# Nanobody design against a Bacteroidia TIGR00027 family methyltransferase

The target was a TIGR00027 family methyltransferase from Bacteroidia, possibly a single domain of the protein.

Target sequence: MKQKHEFENIVAETLLIPLYMRAKENRRKNPILCDKLAEQLVENIEYDYSRFDGAKLSEVGCVIRGWYFDHAIRRFIDTHTRPVVVNVGCGLDTRYQRVGNDGKAVFYELDLPEVIAIRRRLIPEPENDCYLSASLLETDWMDRIRLLHPNGDFIFVVEGVLMYFREEQVRTFLHNITMRFEGGELWFDVCGTMMSRRGVKPDSLREHKAQIRSGIDDGHMVELWEPGLHLLEQANYMKFFRFRWGFFFGQILGRMTRLCYKFSSMLGYKIG

Starting nanobody, numbered sequentially rather than by an antibody scheme: EVQLVESGGGLVQAGGSLRLSCVASGIFYNMKPVAWYRQPPGNERDWVATIHHSNADFADSVKGRFTVSRDNAKNTLYLQMNSLEPEDTATYYCWDFKEDIWGQGTLVTVSS

Modelled complex:
């Protein structure tokens, strides 16, 4: 139980929610997402995870989001010669162990120094998965991975991160990536304006101080901000595995695509 | 503080071979991503090779002629350069990704 003290911090708790949801999913008979390492990590961390058992929509959503971005990454690796995968705001995500262990791509895990310190203790740095301590708003780490992989084919995945940044900061990040990584792809999720402007919160965040600080309903808006980005996909989580959402959300609300986009979207862009 | 020292440069005839070394100082220099760059006289630095853990990648101009290896016990990276051409004349640098530091460089001159 030597990991107990690291998770009394409110920031440390937000790292555990997605981890726990993936671990729970791995225990199901027919899981949407298989994540043996997430299950092992949860078993080795002393914490009262039952606090999260009431967040059923977030449980399904977290798992489908992980599945969705894993799929985008696998497709990118299979269609590119020198794939480089960058998980921006990686937290305690175990994506490398899910999709990266065949050695076809080089992986980078980027987060703030305090998060990476926790990550290194729990998930020792794998051979082809390099950990980076930096703010996503800085450009030094971008320039350095480009310098290491001048001919790399880059895919950036930003899962569960950008909704906590102001629009100005999001636009700065998108611009900095776009100017440096022509030919690559950029995948991220956002909250919609119902969450950013009307104060609707995910059921997992109701007791947390985390605030949704930006929202995007229409992925084409990003193309207006940054003409070098070209929308490949926009989808809401309830489009997928409808039987897991229950009748009302799966069969009724989940089919109302434009309404769903007002709450959340997963977005994929081609760079340049 | 990590410091990088390149060595093994010199004068060689076309078709010859050289092995460059990059020795890192510090407590532990293991499995870190490293790149080799070169700067031909009067030109910008060009990428030559990258070692990322167990994988290596090369610029098209040197692919098949150059190889890279690592000796973790000696904290040393190697660039083996075979079938050298006059166009390979440059100062060769190693670069440590993690510390963002360059070595001082070692000059390779390939005569025709």
């Amino acid at each position: 139980m030597k990991q107990k003290h690291e998770f009394e911090n409110i920031v440390a708790e937000t790292l555990l929610i997605p981890l726990y949801m993936r671990a729970k999913e791995n225990r199901r008979k027919n899981p949407i997402l298989c994540d043996k390492l997430a299950e092992q990590l949860v078993e080795n961390i002393e914490y009262d995870y039952s606090r999260f058992d009431g967040a059923k929509l977030s449980e399904v959503g977290c798992v489908i989001r992980g599945w969705y971005f894993d799929h985008a990454i696998r497709r990118f690796i299979d269609t590119h010669t020198r794939p480089v995968v960058v998980n921006v705001g990686c937290g305690l995500d175990t994506r490398y162990q899910r999709v990266g262990n065949d050695g076809k791509a080089v992986f980078y895990e980027l987060d703030l120094p305090e998060v990476i310190a926790i990550r290194r203790r729990l998930i020792p740095e794998p051979e082809n998965d390099c950990y980076l301590s930096a703010s996503l708003l800085e450009t030094d780490w971008m320039d350095r991975i480009r310098l290491l992989h001048p001919n790399g084919d880059f895919i950036f995945v930003v899962e569960g991160v950008l909704m906590y940044f102001r629009e100005e900061q999001v636009r700065t990040f998108l611009h900095n990536i776009t100017m440096r990584f022509e030919g690559g792809e950029l995948w991220f999720d956002v909250c919609g304006t119902m969450m950013s402007r009307r104060g609707v919160k995910p059921d997992s965040l109701r007791e947390h101080k985390a605030q949704i600080r930006s929202g995007i309903d229409d992925g084409h808006m990003v193309e207006l901000w940054e003409p070098g980005l070209h929308l490949l996909e926009q989808a809401n989580y309830m489009k997928f595995f409808r039987f897991r959402w229950g009748f009302f959300f799966g069969q009724i609300l989940g089919r109302m695509t434009r309404l769903c986009y007002k709450f959340s979207s997963m977005l994929g862009y081609k760079i340049g | 503080e990590v410091q990088l020292v390149e060595s093994g440069g010199g004068l060689v005839q076309a078709g010859g071979s050289l092995r460059l070394s990059c020795v890192a100082s510090g407590i532990f220099y293991n499995m870190k991503p490293v790149a080799w760059y070169r700067q031909p006289p009067g030109n910008e630095r060009d990428w030559v090779a990258t070692i990322h853990h167990s994988n290596a990648d090369f610029a098209d101009s040197v692919k098949g002629r150059f190889t890279v290896s690592r000796d973790n016990a000696k904290n040393t990276l190697y660039l083996q350069m075979n079938s050298l051409e006059p166009e390979d004349t440059a100062t060769y640098y190693c670069w440590d990704f993690k510390e963002d530091i360059w070595g001082q460089g070692t000059l390779v001159t390939v005569s025709s």

All structures and effects on binding described here came from computation, and none was measured experimentally.

## 1. A35S

The substitution A35S, in the binder's CDR1, was predicted to destabilize the complex severely. A35 had only grazed target L148, and serine grazed both L147 and L148 without forming a hydrogen bond to the target. A hydroxyl beside these helical leucines may have given up water without gaining a partner. The starting design remained the parent sequence.

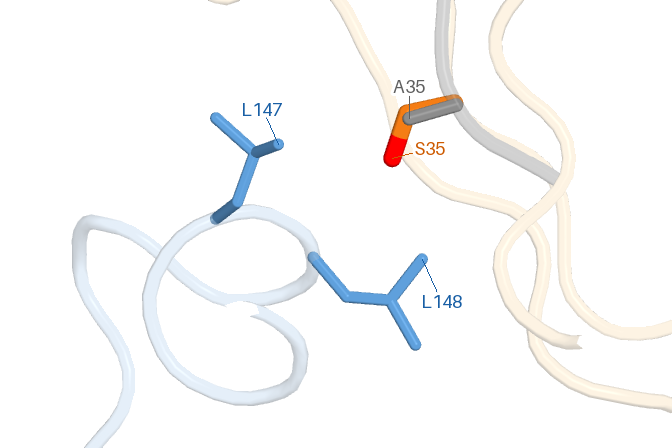
A35S is shown with target L147 and L148, with the old side chain in gray, the new one in orange and target residues in blue. In every panel, a dashed line is a polar contact in that particular model; the text goes by what most predictions agree on, which may be fewer bonds.

## 2. A35L

The A35L variant was predicted to bind far worse. Leucine could not be placed with confidence, so no contacts could be compared with alanine's light touch on target L148. Together with the serine result, this suggested a site that needed a side chain both small and nonpolar. Alanine stayed.

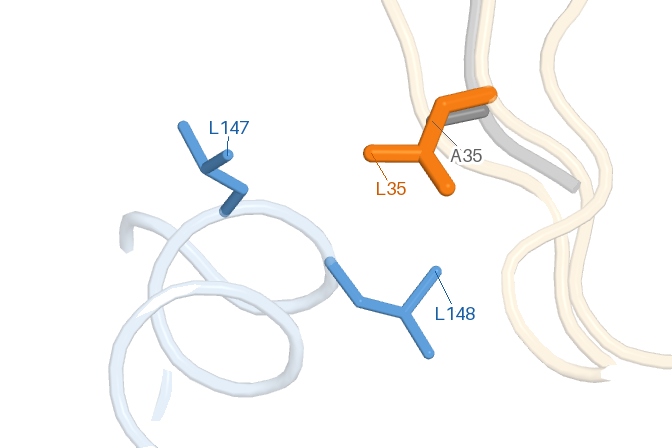
A35L is shown with target L147 and L148.

## 3. D100G

For D100G, in CDR3, the predicted effect was neutral. The aspartate had rested against target R144 while lying near the like charge of target D140. Glycine removed that repulsion but kept little contact with R144, and binder S54 lost its hydrogen bond to target E127. Gains and losses may have cancelled, and the substitution was not kept.

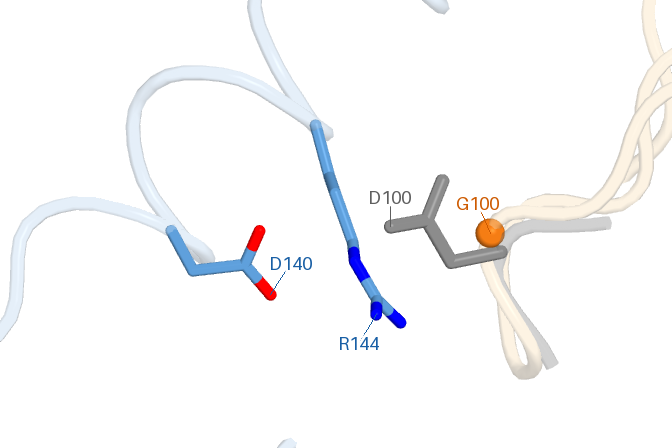
D100G is shown with target D140 and R144.

## 4. F97L

With F97L, also in CDR3, the nanobody was predicted to bind better. Phenylalanine had reached target Y108, C130 and L132 on the strands, and R144, I145 and L148 on the helix. Leucine gave up C130 and L132 but kept the rest, including the backbone hydrogen bond to R144.

Elsewhere, binder D100 gained a salt bridge with R144, and binder N55 settled against target V106. Hydrogen bonds from binder H53 to the target's E127 backbone and from N55 to target N128 disappeared. The smaller side chain may have let the nanobody seat more comfortably. This variant became the parent sequence.

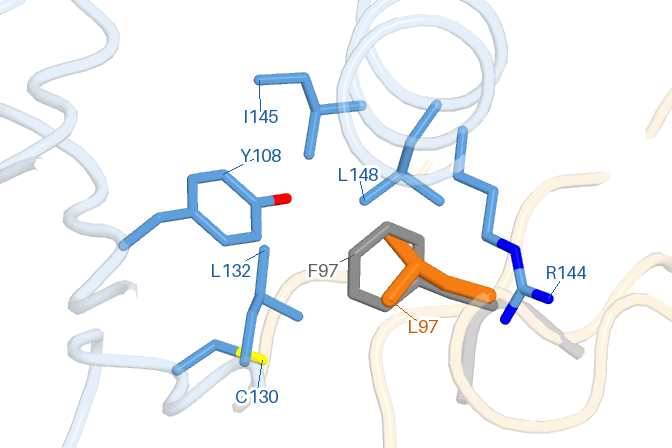
F97L is shown with target Y108, C130, L132, R144, I145 and L148.

## 5. W95Y

The CDR3 substitution W95Y was predicted to leave binding essentially unchanged. Tryptophan had lain across target R144, L147 and L148, whereas tyrosine covered only the leucines. Either aromatic ring appeared adequate for this hydrophobic patch, and the reach to R144 seemed dispensable. The parent sequence kept W95.

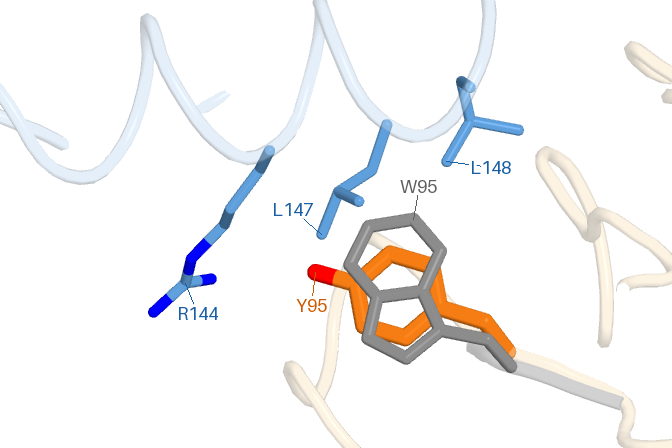
W95Y is shown with target R144, L147 and L148.

## 6. D57G

The predicted effect of D57G, in CDR2, was strongly negative. The aspartate had pressed against R82 in a target loop and formed a salt bridge with it. Glycine made no lasting target contact, and new packing between binder W47 and target N151 did not compensate. Losing the charge pair was a likely cause, although glycine could also have loosened the binder's backbone. D57 was retained.

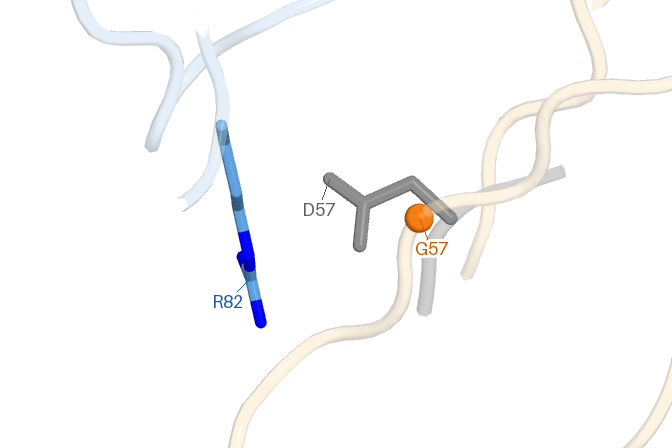
D57G is shown with target R82.

## 7. H52F

Stability was predicted to stay about the same with H52F, in CDR2. Histidine had contacted target V106, Y108, N128, D129 and H149 and hydrogen bonded to the backbone of F107. Phenylalanine, whose ring lacks polar atoms, lost that bond and traded D129 and H149 for C130 and L148.

Binder N55 regained its hydrogen bond to N128 and binder K98 met C130, while binder S54 lost its bond to target E127. Hydrophobic packing may have offset the lost polar interactions. The substitution was not carried forward.

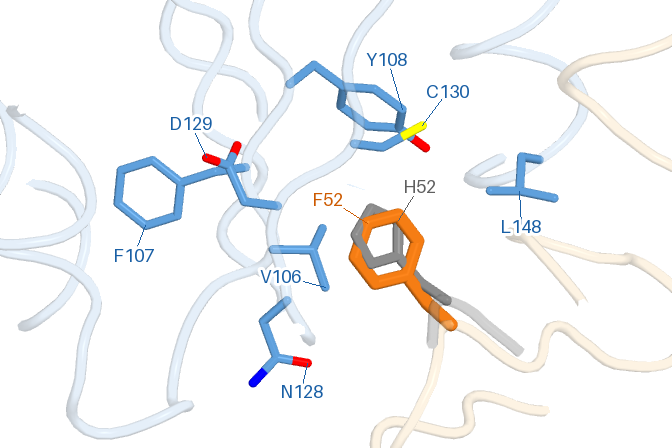
H52F is shown with target V106, F107, Y108, N128, D129, C130 and L148.

## 8. S54T

S54T, in CDR2, had no appreciable predicted effect. Serine had hydrogen bonded to target E127, while threonine leaned on E127 and bonded to N128 instead. This polar target loop offered the hydroxyl alternative partners, apparently of similar value. The parent sequence was unchanged.

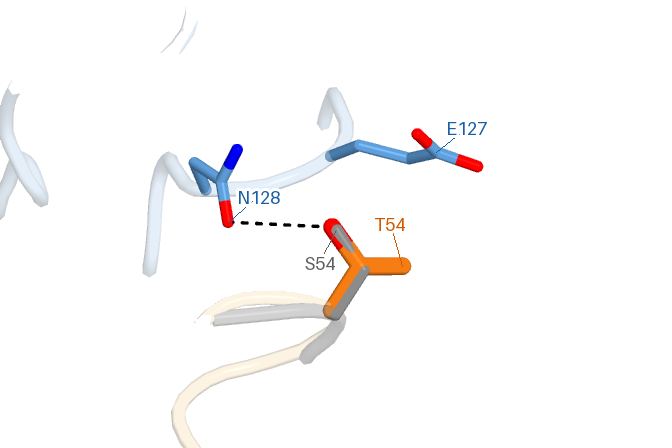
S54T is shown with target E127 and N128.

## 9. L97I

Although it only exchanged isomers, L97I was predicted to destabilize the complex greatly. Isoleucine kept leucine's contacts with target R144 and L148 and the backbone hydrogen bond to R144, but it lost Y108 and I145 and touched L132 instead. Neighboring binder K98 also lost its backbone hydrogen bond to R144.

Phenylalanine and leucine, which branch farther from the backbone, had both reached Y108 and I145. Isoleucine's beta branch probably suited the pocket poorly and disturbed the CDR3 backbone. L97 was kept.

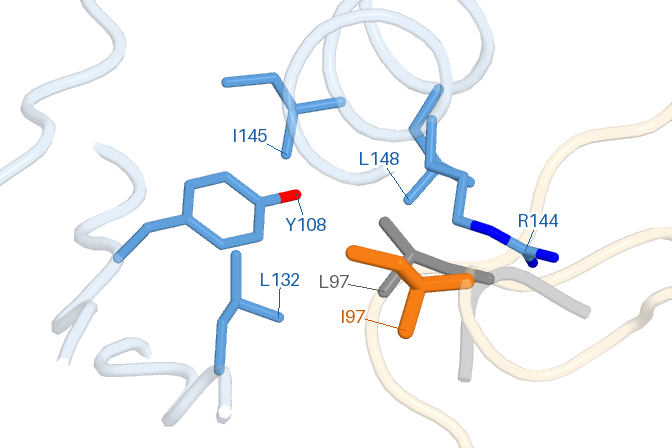
L97I is shown with target Y108, L132, R144, I145 and L148.

## 10. H53G

The CDR2 substitution H53G was predicted to stabilize the complex. Histidine had rested on target N128, whereas glycine only brushed E127 and N128. Next door, binder S54 lost its hydrogen bond to E127 and gained a backbone hydrogen bond to N128. Removing the side chain may have given CDR2 the room or flexibility to align with the target loop. The parent sequence now carried F97L + H53G.

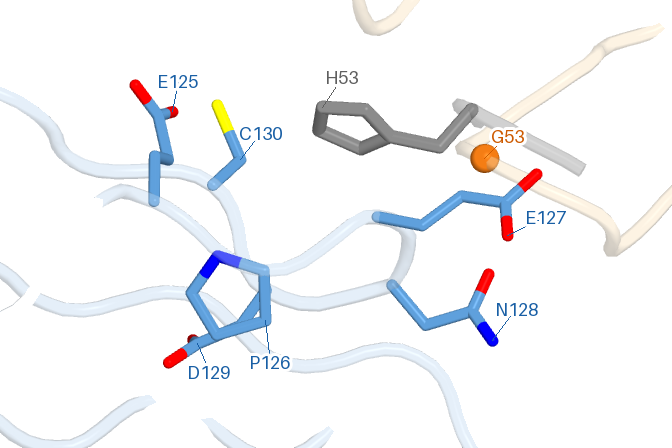
H53G is shown with the target segment from E125 to C130.

## 11. N55R

The N55R variant, altered in CDR2, was predicted to bind about as well as the parent sequence. Arginine kept asparagine's contact with target V106, lay against R82, and hydrogen bonded to the target backbone at R82, P83 and K104. However, binder D57 lost its salt bridge with R82. The new bonds may merely have replaced that pairing, and N55 stayed.

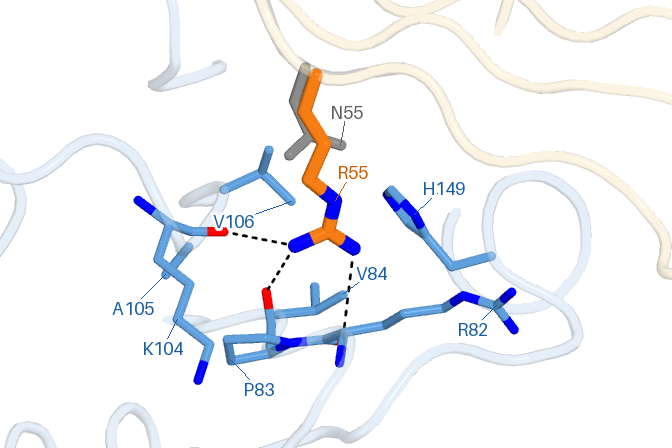
N55R is shown with nearby target residues, including R82, P83, K104 and V106.

## 12. G53L

For G53L the predicted effect was negative. Where glycine had made only glancing contact, leucine packed along target E127, N128, D129 and C130, and binder S54 came to rest on E127. Yet binder H52 lost its hydrogen bond to the target's F107 backbone, and S54 lost its backbone bond to N128.

Leucine, like histidine before it, probably kept CDR2 from its best fit, and extra contact with this largely polar stretch did not repay the cost. Glycine was retained.

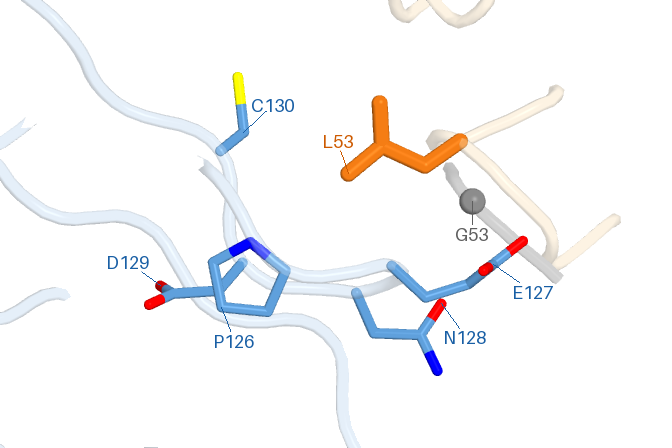
G53L is shown with the target segment from P126 to C130.

## 13. S54R

S54R was predicted neither to stabilize nor to destabilize the complex noticeably. Serine had bonded to target N128 through both its backbone and its side chain. Arginine kept the backbone bond and replaced the other with packing and a salt bridge at target E127. The trade appeared even, perhaps because water competed for the charges, and it was not adopted.

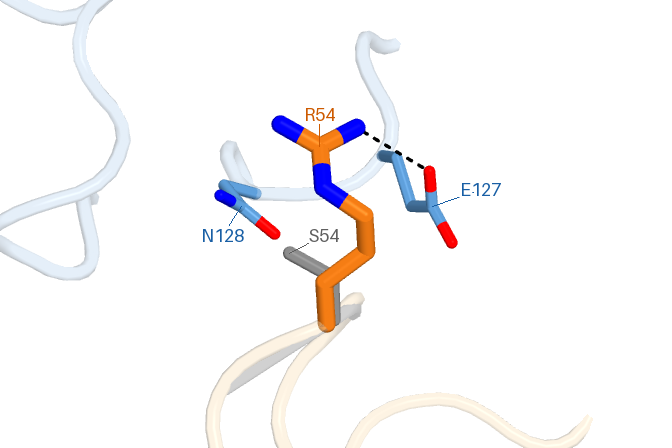
S54R is shown with target E127 and N128.

## 14. S54M

The predicted effect of S54M was likewise neutral. Methionine lost serine's side-chain hydrogen bond to target N128, kept the backbone bond and rested on E127. Since polar, charged and nonpolar residues all fared similarly, the side chain at this position seemed to matter little. S54 remained.

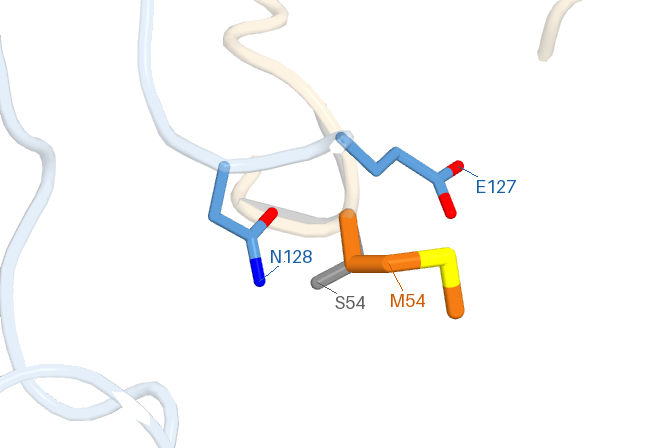
S54M is shown with target E127 and N128.

## What the predictions favored

The best design carried F97L + H53G. It was predicted to bind better than the starting nanobody, and its interface was modelled with confidence.

Final sequence: EVQLVESGGGLVQAGGSLRLSCVASGIFYNMKPVAWYRQPPGNERDWVATIHGSNADFADSVKGRFTVSRDNAKNTLYLQMNSLEPEDTATYYCWDLKEDIWGQGTLVTVSS

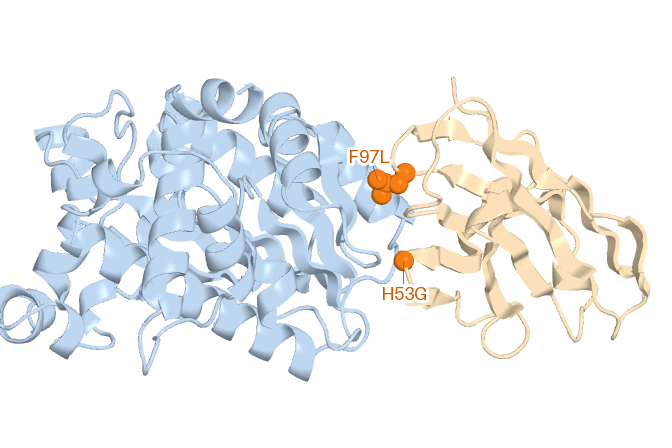
The whole final complex is shown with the target in pale blue, the binder in pale orange and the side chains that differ from the start as orange spheres.

The modelled interface centered on the target's R144 to L148 helical segment and the adjacent strands. There the predictions favored leucine at binder position 97, reaching target Y108 and I145, with the backbones of L97 and K98 bonded to R144. Tryptophan or tyrosine at binder 95 covered L147 and L148, and alanine was preferred at 35. Binder P33, Y37, W47 and T50 also lined this region but were never varied.

In CDR2, the predictions favored aspartate at 57 opposite target R82, glycine at 53 beside the E127–N128 loop, and either histidine or phenylalanine at 52. Binder positions 54, 55 and 100 tolerated the substitutions tried without gaining from them. The changes to avoid were a polar or bulky residue at 35, beta branching at 97, a large side chain at 53, and stripping the acidic side chain from 57.